User: The target is a bacterial plasmid stabilization protein: MTPISILHEAEIELWEAVQFYENRCAGLGLDFEREIKAAIELIQRSPGRWPLRKDGTRRYLIHRFPYFVVYLIHKGHVWIIAFAHCRRKPGYWSGRARRAEPRRRRRRE

The starting binder is a nanobody: QLQLVESGGGLVQAGGSMRLSCAASRNIILATMGWHRQAPGKQRELVAKIVGGRAYYADSVKGRFTISRDNTKNTVYLQMNSLKVEDTAVYYCAARRLLSDGPYWGQGTQVTVSS

The predicted pose of the binder on its target:
């Protein structure tokens, strides 16, 4: 399994989505979390499976919910940088890639 | 590394009230928090949990118990009203981070309800 980390901003987005769905319908936030967990496991097994975008990120669409898992791969490590609602402005996560690898990228820039 | 410490247990008469506290060593805002209990000779059972912003209760405690959390103190509470002898148990705090399989457990606090 490829090592994986989740950025703090992404953890907050996940928590907010779980809270939103659970408040709407009992058990729905737990269903959402279960779907996210399954998505992360698929990404860990085959991180390169989904297309690389021009911004250096990859996206996995959740089946039952209008969310993408936005991630990148660096030196054999997967970084989840957003759990993005489909109606959010595309690329709003663009500054987060540096946070996934802040010290190495900062030094080279 | 997350540590949970329960407090507030003790002896109380039936019909009385008691408030349990669970202090966490780390931020719990992104965790599902809950209370379980285990009476002598019985299996540990869920009493109450918070998932997101929604509270859930076992049928045996609905209307009598209230779970709440204070994120500024990293603390979860269980307010227990109208206590019955059947509520006598060791009460355990539990925390589960999002996407994890299992909970962290506290050491437990004894609650004894006398008639």
């Amino acid at each position: 399994m490829t090592p994986i980390s989740i950025l703090h901003e992404a953890e907050i987005e996940l928590w907010e989505a779980v809270q939103f769905y659970e408040n709407r319908c009992a058990g729905l936030g737990l269903d959402f979390e279960r779907e996210i967990k399954a998505a992360i496991e698929l990404i860990q097994r085959s991180p390169g499976r989904w297309p690389l975008r021009k911004d250096g990120t990859r996206r996995y669409l959740i089946h039952r919910f209008p969310y993408f898992v936005v991630y990148l791969i660096h030196k054999g490590h997967v970084w989840i940088i957003a759990f993005a609602h489909c109606r959010r402005k595309p690329g709003y996560w663009s500054g987060r890639a540096r946070r996934a690898e802040p010290r190495r990228r900062r030094r080279r820039e | 590394q997350l540590q949970l410490v329960e407090s507030g247990g003790g002896l109380v008469q039936a019909g009385g009230s008691m408030r349990l506290s669970c202090a966490a060593s780390r931020n719990i805002i992104l965790a599902t928090m809950g209370w379980h209990r285990q009476a002598p000779g019985k299996q540990r059972e869920l009493v109450a949990k918070i998932v997101g912003g929604r509270a859930y209760y076992a049928d045996s405690v609905k209307g009598r118990f209230t779970i709440s959390r204070d994120n500024t103190k990293n603390t979860v509470y269980l307010q227990m009203n109208s206590l019955k002898v059947e509520d006598t148990a060791v009460y355990y705090c539990a925390a589960r981070r999002l996407l994890s399989d299992g909970p962290y457990w506290g050491q437990g606090t004894q609650v004894t309800v006398s008639s």

Where do they meet?

Advisor: On a mostly helical surface. Numbering each chain sequentially, CDR1 lies against target Trp15, and CDR2 covers target Glu22, Ala26 and Leu30. CDR3 meets target Leu14, Trp15 and Ile36, along with charged residues including Glu33 and Lys37. All structures and binding outcomes here are computed predictions, not measurements.

User: Binder Ala31 in CDR1 has no steady target contact. Does A31M give the target a stronger predicted partner?

Advisor: Yes, a far stronger one in the prediction, so it is carried forward. Met31 only grazes target Trp15. Extra nonpolar cover for that ring may help, but so light a contact hardly explains the gain.

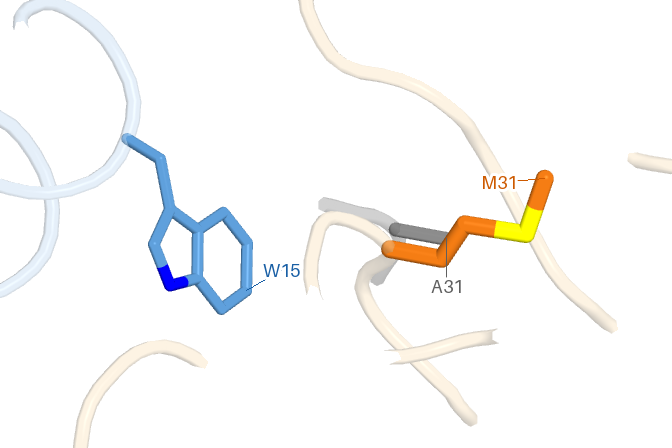
A31M beside target Trp15, with the old side chain gray, the new one orange and target residues blue. Dashes in these pictures mark polar contacts in a single prediction; some don't hold up in repeat predictions, and the text doesn't count them.

User: Next come M33T in CDR1 and R97K in CDR3. Met33 makes no lasting contact, while Arg97 forms a salt bridge with target Glu11. Is this candidate expected to hold on as well as the best design so far?

Advisor: Yes, it is expected to hold on better, and both changes stay. Lys97 keeps the bridge, Thr33 makes no lasting contact either, and binder Leu30 stops resting against target Glu11. These contacts don't explain the improvement.

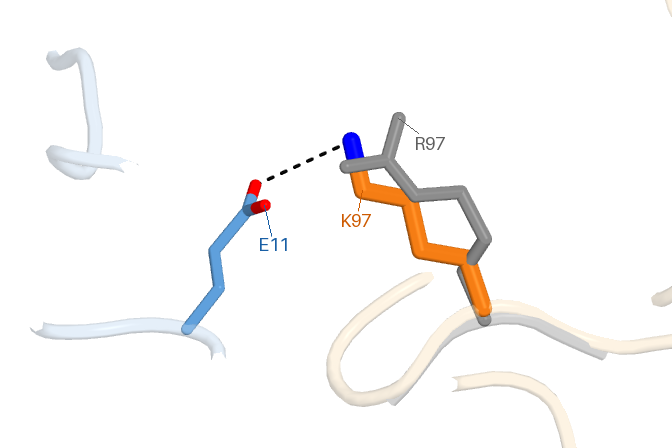
R97K beside target Glu11.

User: K97N and L99D replace that bridging lysine and CDR3's Leu99, which nestles against target Leu14, Ile36 and Lys37 and makes a backbone hydrogen bond to Glu33. Is this predicted to be the better binder?

Advisor: No, it is predicted to be far worse, with no reliable binding arrangement. Putting a carboxylate among nonpolar groups while removing a salt bridge is probably costly, though the two effects can't be separated.

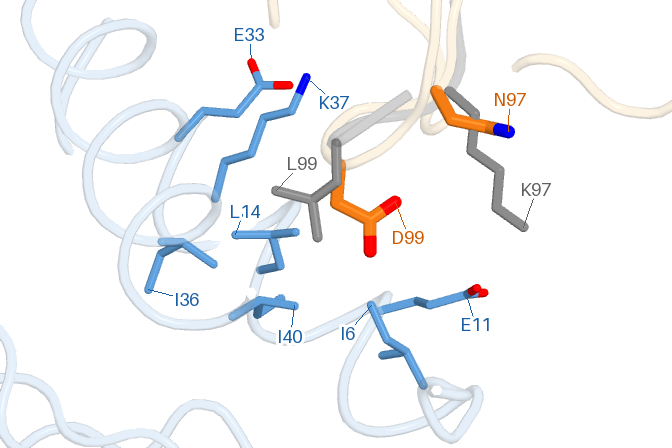
L99D and K97N laid onto the earlier design's pose, near target Glu11, Leu14, Ile36 and Lys37.

User: Consider L99M with G52D, G53S and Y56N in CDR2. Gly52 skims target Gln19, Glu22 and Asn23, and Gly53 skims Gln19. Tyr56 hydrogen-bonds to target Glu22 and leans on Ala26. Is binding predicted to be stronger?

Advisor: No, predicted binding is much weaker. Met99 keeps leucine's contacts and adds target Ile40, but Asp52 only brushes target Trp15 and Gln19, and Ser53 and Asn56 have no steady partners. Binder Val51 shifts to target Trp15 and Gln19, and binder Arg54 loses its hydrogen bond to target Glu22. The loosened hold around Glu22 is a plausible cause.

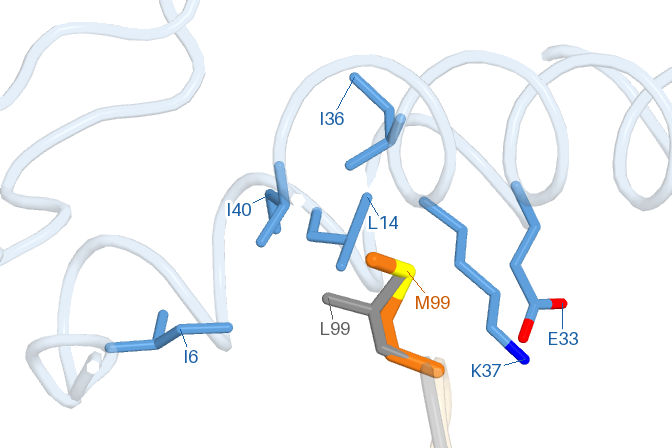
L99M among target Leu14, Ile36, Lys37 and Ile40.

User: Suppose I29V, G53Y, R54T and S100Q are present. Ile29, Gly53 and Ser100 lightly touch target Trp15, Gln19 and Lys37, respectively, and Arg54 hydrogen-bonds to the target backbone at Glu22 and Asn23. Would predicted binding be poorer?

Advisor: No, it is predicted to be about as good, and the changes are not kept. Tyr53 lies against target Trp15 and Gln19, and Val29 makes a backbone hydrogen bond to Trp15. Thr54 and Gln100 just reach target Asn23 and Lys37, respectively. The new contacts may offset arginine's lost bonds.

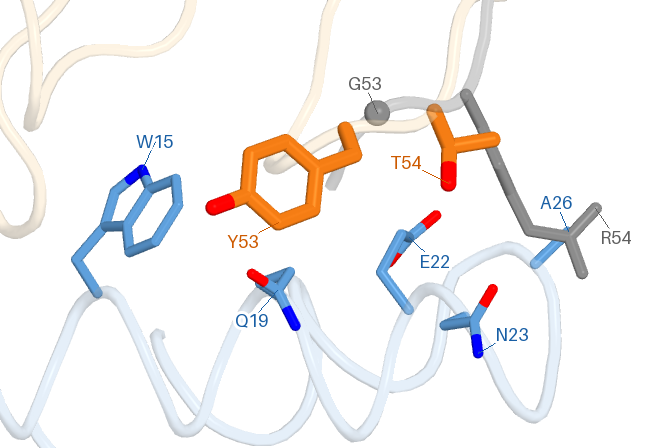
R54T and G53Y near target Trp15, Gln19, Glu22 and Asn23.

User: R54G removes those same arginine bonds, and L99E replaces the leucine beside target Leu14 and Ile36. Is the pair worth pursuing for binding?

Advisor: No, computed binding is far worse, and no dependable pose emerges. As with aspartate, a charge at binder position 99 probably suits the nonpolar patch badly, although losing Arg54 may contribute.

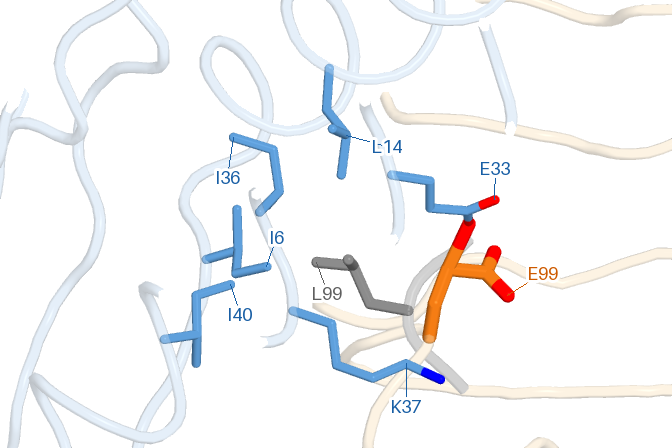
L99E among target Leu14, Glu33, Ile36 and Lys37.

User: Take L30M, M31A, V51I and L99G. Binder Leu30 and Met31 touch target Trp15, Val51 sits against target Glu22 and Leu30, and Leu99 covers the nonpolar patch. Do these changes make a stronger predicted partner?

Advisor: No, a far weaker one is predicted, in a different pose. Met30 meets target Ile6, Ile51 meets target Trp15, and Ala31 has no steady contact. Gly99 makes only backbone hydrogen bonds, to target Glu33 and Arg34. Losing the leucine anchor may let the binder shift.

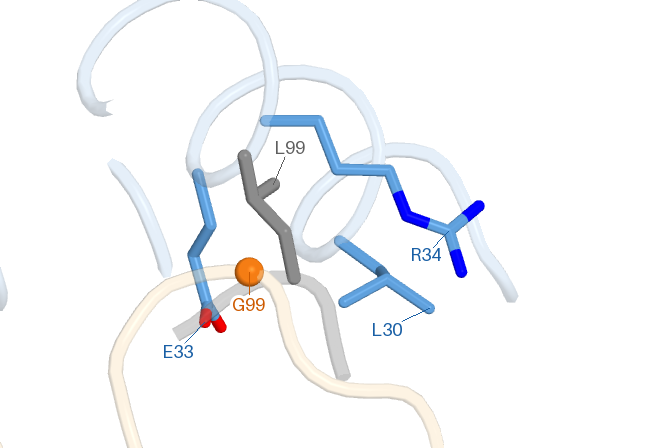
L99G near target Leu30, Glu33 and Arg34, with the old binder laid onto the new pose.

User: Now L30M and M31A come with T32I and G52A. Binder Leu30 and Thr32 rest on target Trp15, Met31 grazes it, and Gly52 skims target Gln19, Glu22 and Asn23. Is the modelled hold as good as before?

Advisor: Yes, the modelled hold is better, making this the best design so far. Met30 spans target Ile12 and Trp15, and Ala52 fits against target Trp15 and Gln19. Ala31 brushes target Trp15, Ile32 brushes target Leu30 and Glu33, and binder Arg54 gains contact with target Ala26. Snugger packing around the tryptophan may be responsible, but no single change can take the credit.

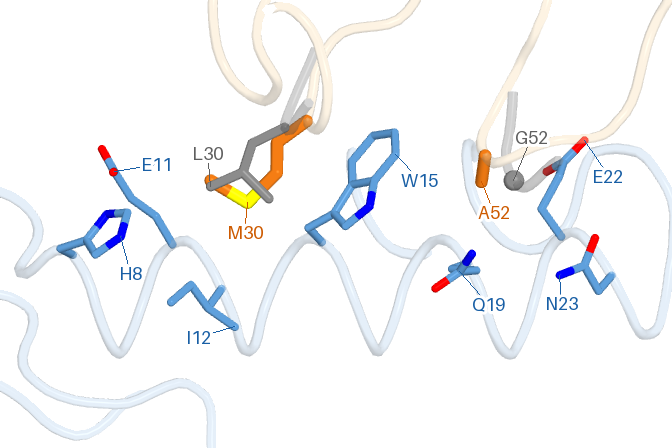
L30M and G52A near target Ile12, Trp15 and Gln19.

User: On that design, M30V shortens the side chain spanning target Ile12 and Trp15. Is it predicted to be the better binder?

Advisor: No, it is predicted to be worse. Val30 misses target Ile12 and scarcely reaches Trp15. Binder Ile29 and Ala52 gain packing with target Trp15 and Val18, respectively, but this apparently cannot replace methionine's reach.

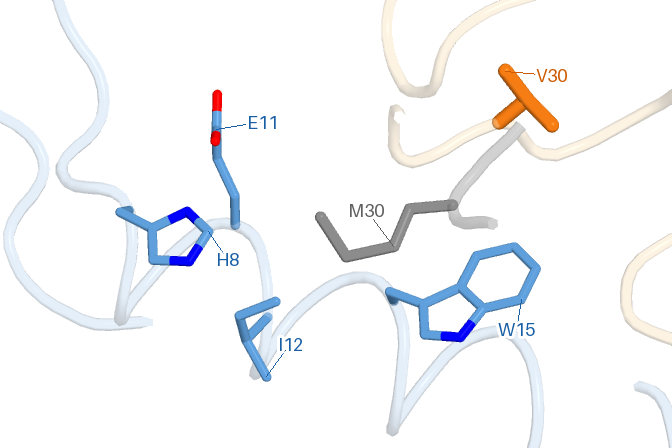
M30V near target Ile12 and Trp15.

User: A52I enlarges the CDR2 alanine lying against target Trp15 and Gln19. Is it predicted to bind more strongly?

Advisor: No, it is predicted to bind much more weakly. Ile52 keeps both contacts and adds target Val18, yet binder Val51 loses target Leu30 and binder Arg54 loses target Ala26. The branched bulk likely pushes neighboring parts of the loop away.

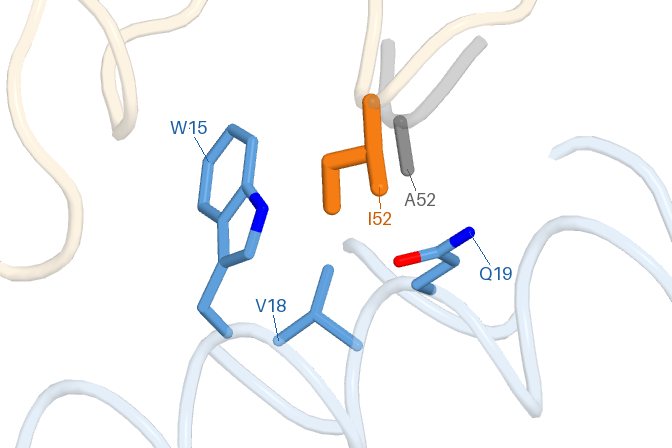
A52I beside target Trp15, Val18 and Gln19.

User: Suppose S100P replaces the CDR3 serine that only grazes target Lys37. Would the binder be predicted to become poorer?

Advisor: Yes, far poorer by prediction. Pro100 has no steady contact, and binder Asp101 loses its salt bridge to target Lys37. Binder Leu99 trades target Ile36 and the Glu33 hydrogen bond for Ile6 and Ile40. Proline restricts the backbone, which probably misplaces both neighbors.

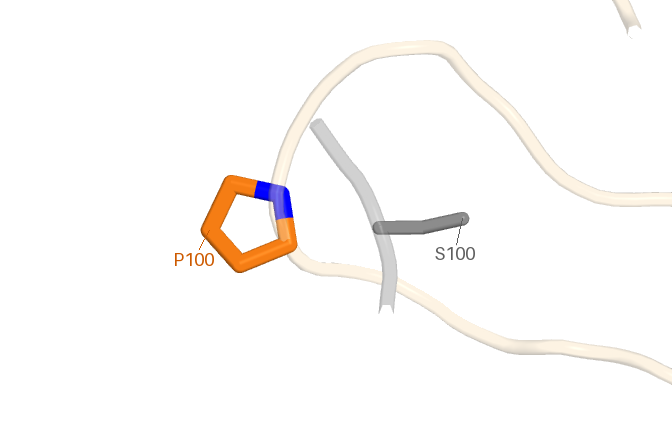
S100P, with no target residue close enough to draw.

User: Binder Arg96 in CDR3 forms a salt bridge with target Glu33. Is R96G worth pursuing for binding?

Advisor: No, expected binding is far worse. Gly96 has no steady partner, and the bridge from binder Asp101 to target Lys37 also disappears. Arginine seems both to supply a matching charge and to help position the loop.

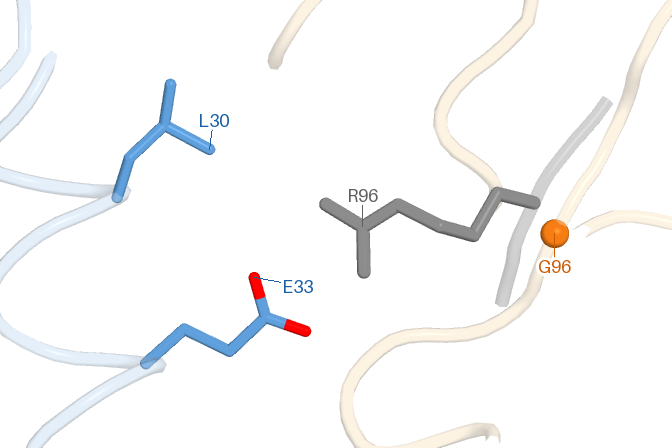
R96G near target Leu30 and Glu33.

User: Next are I29L, I32L, K49R and L98V. Ile29 brushes target Trp15, Ile32 and Lys49 brush target Leu30, and CDR3's Leu98 sits among target Leu14, Trp15, Val18 and Glu33. Does the target get a stronger predicted partner?

Advisor: No, the prediction is a much weaker one, without a trustworthy pose. Valine may be too short to fill Leu98's place, though the other changes could also matter.

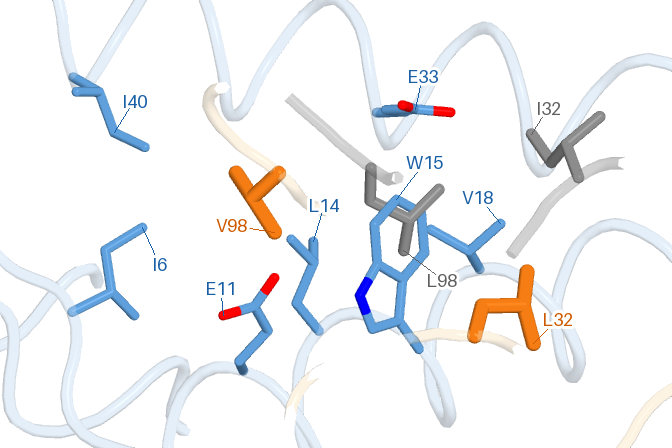
L98V and I32L near target Leu14, Trp15, Val18 and Glu33.

User: What about M30V, V51Q, A52L and R96K? Met30 and Ala52 flank target Trp15, Val51 contacts target Glu22 and Leu30, and Arg96 pairs with target Glu33. Is this candidate expected to hold on as well?

Advisor: No, it is expected to hold on far less well. Lys96 keeps the bridge and Gln51 keeps target Leu30, but Val30 only skims target Trp15. Leu52 spreads across target Trp15, Val18, Glu22, Gly29 and Leu30, while binder Tyr56 loses target Glu22 and Ala26. Bulk at position 52 may again disturb CDR2, adding to the cost of Val30.

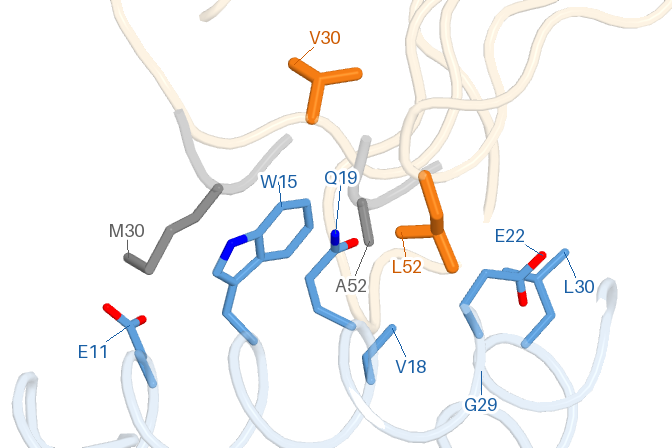
A52L and M30V near target Trp15, Val18, Glu22 and Leu30.

User: M30L puts the starting leucine back where methionine touches target Ile12 and Trp15. Is this predicted to be the better binder?

Advisor: No, it is predicted to be worse. Binder Leu30 retains target Trp15 but not Ile12, suggesting that methionine's longer, flexible chain spans the pair better.

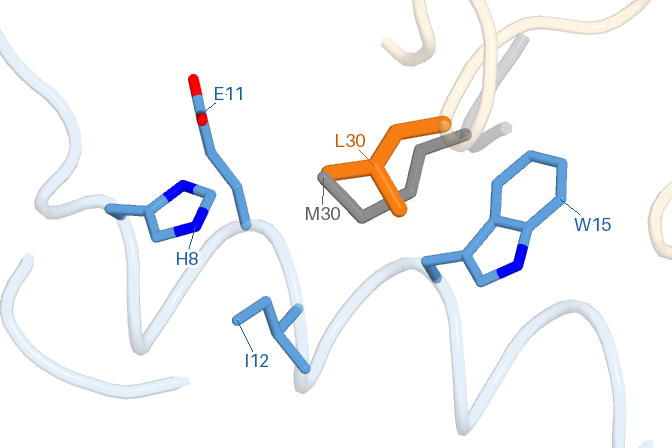
M30L near target Ile12 and Trp15.

User: L99G, now alone, removes the side chain lying against target Leu14, Ile36 and Lys37. Is stronger binding predicted?

Advisor: No, predicted binding is far weaker. The pose changes, leaving Gly99 with backbone hydrogen bonds to target Glu33 and Arg34. This isolates position 99 and supports the idea that its nonpolar side chain anchors CDR3.

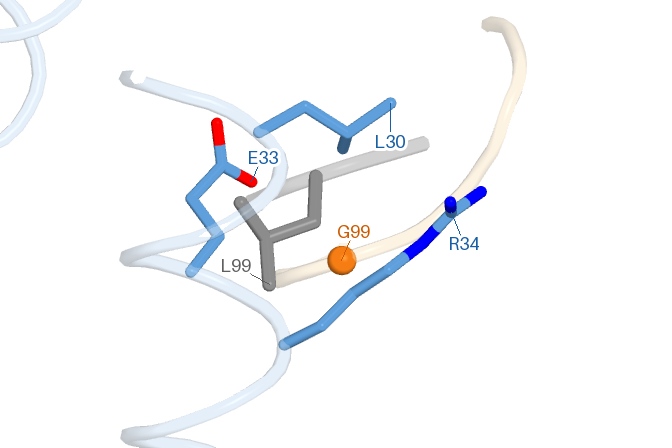
L99G near target Leu30, Glu33 and Arg34, with the old binder laid onto the new pose.

User: Suppose M30F and A52G come together, where Met30 meets target Ile12 and Trp15, and Ala52 meets target Trp15 and Gln19. Would predicted binding be poorer?

Advisor: Yes, it is predicted to be poorer. Phe30 keeps both of methionine's partners, while Gly52 leaves target Trp15 and only grazes Gln19 and Asn23. The missing methyl group may be the cost, or the rigid ring may fit less well.

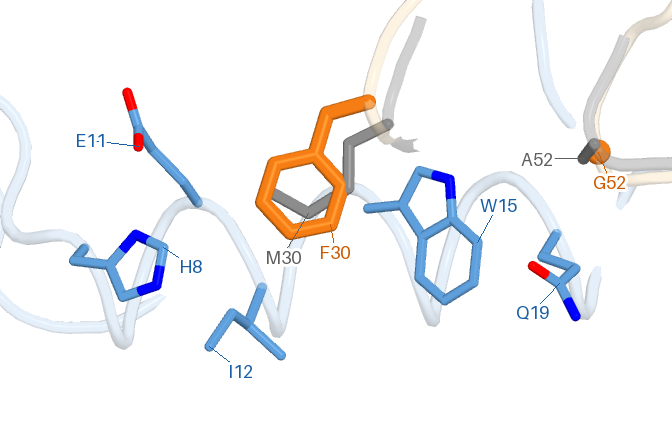
M30F and A52G near target Ile12, Trp15 and Gln19.

User: Which design is best overall, and what does this target want?

Advisor: The best carries L30M, T32I, M33T, G52A and R97K, with position 31 back to alanine, and is predicted to bind far better than the start: QLQLVESGGGLVQAGGSMRLSCAASRNIIMAITGWHRQAPGKQRELVAKIVAGRAYYADSVKGRFTISRDNTKNTVYLQMNSLKVEDTAVYYCAARKLLSDGPYWGQGTQVTVSS

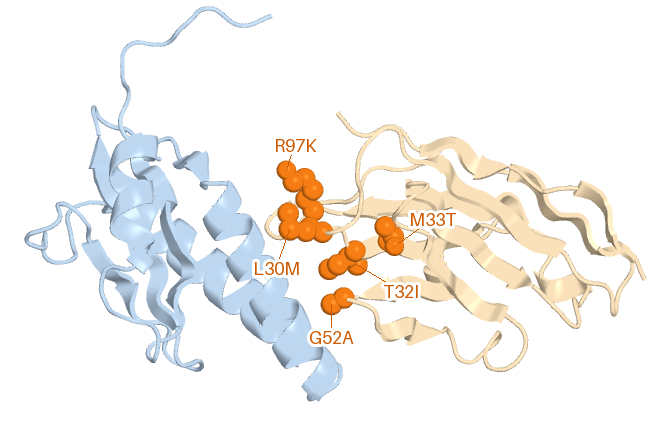
The final complex, with the target pale blue, the binder pale orange and side chains that differ from the start as orange spheres.

The predictions favor nonpolar packing bordered by matched charges. In CDR3, Leu98 and Leu99 cover target Leu14, Trp15, Val18 and Ile36, while binder Arg96 and Asp101 pair with target Glu33 and Lys37. Around target Trp15, they favor a long, flexible methionine at binder position 30 and a small alanine at 52. Binder Val51, Arg54 and Tyr56 add packing and hydrogen bonds around target Glu22, although their roles are never isolated and one comparable candidate does without Arg54.

The predictions argue against glycine at binder positions 96 or 99, proline at 100, valine or leucine at 30, and bulky side chains at 52. Combined changes also suggest avoiding an acidic residue at 99 or a shorter one at 98. An added contact is favored only with care for the neighbors, since it can cost them more than it brings.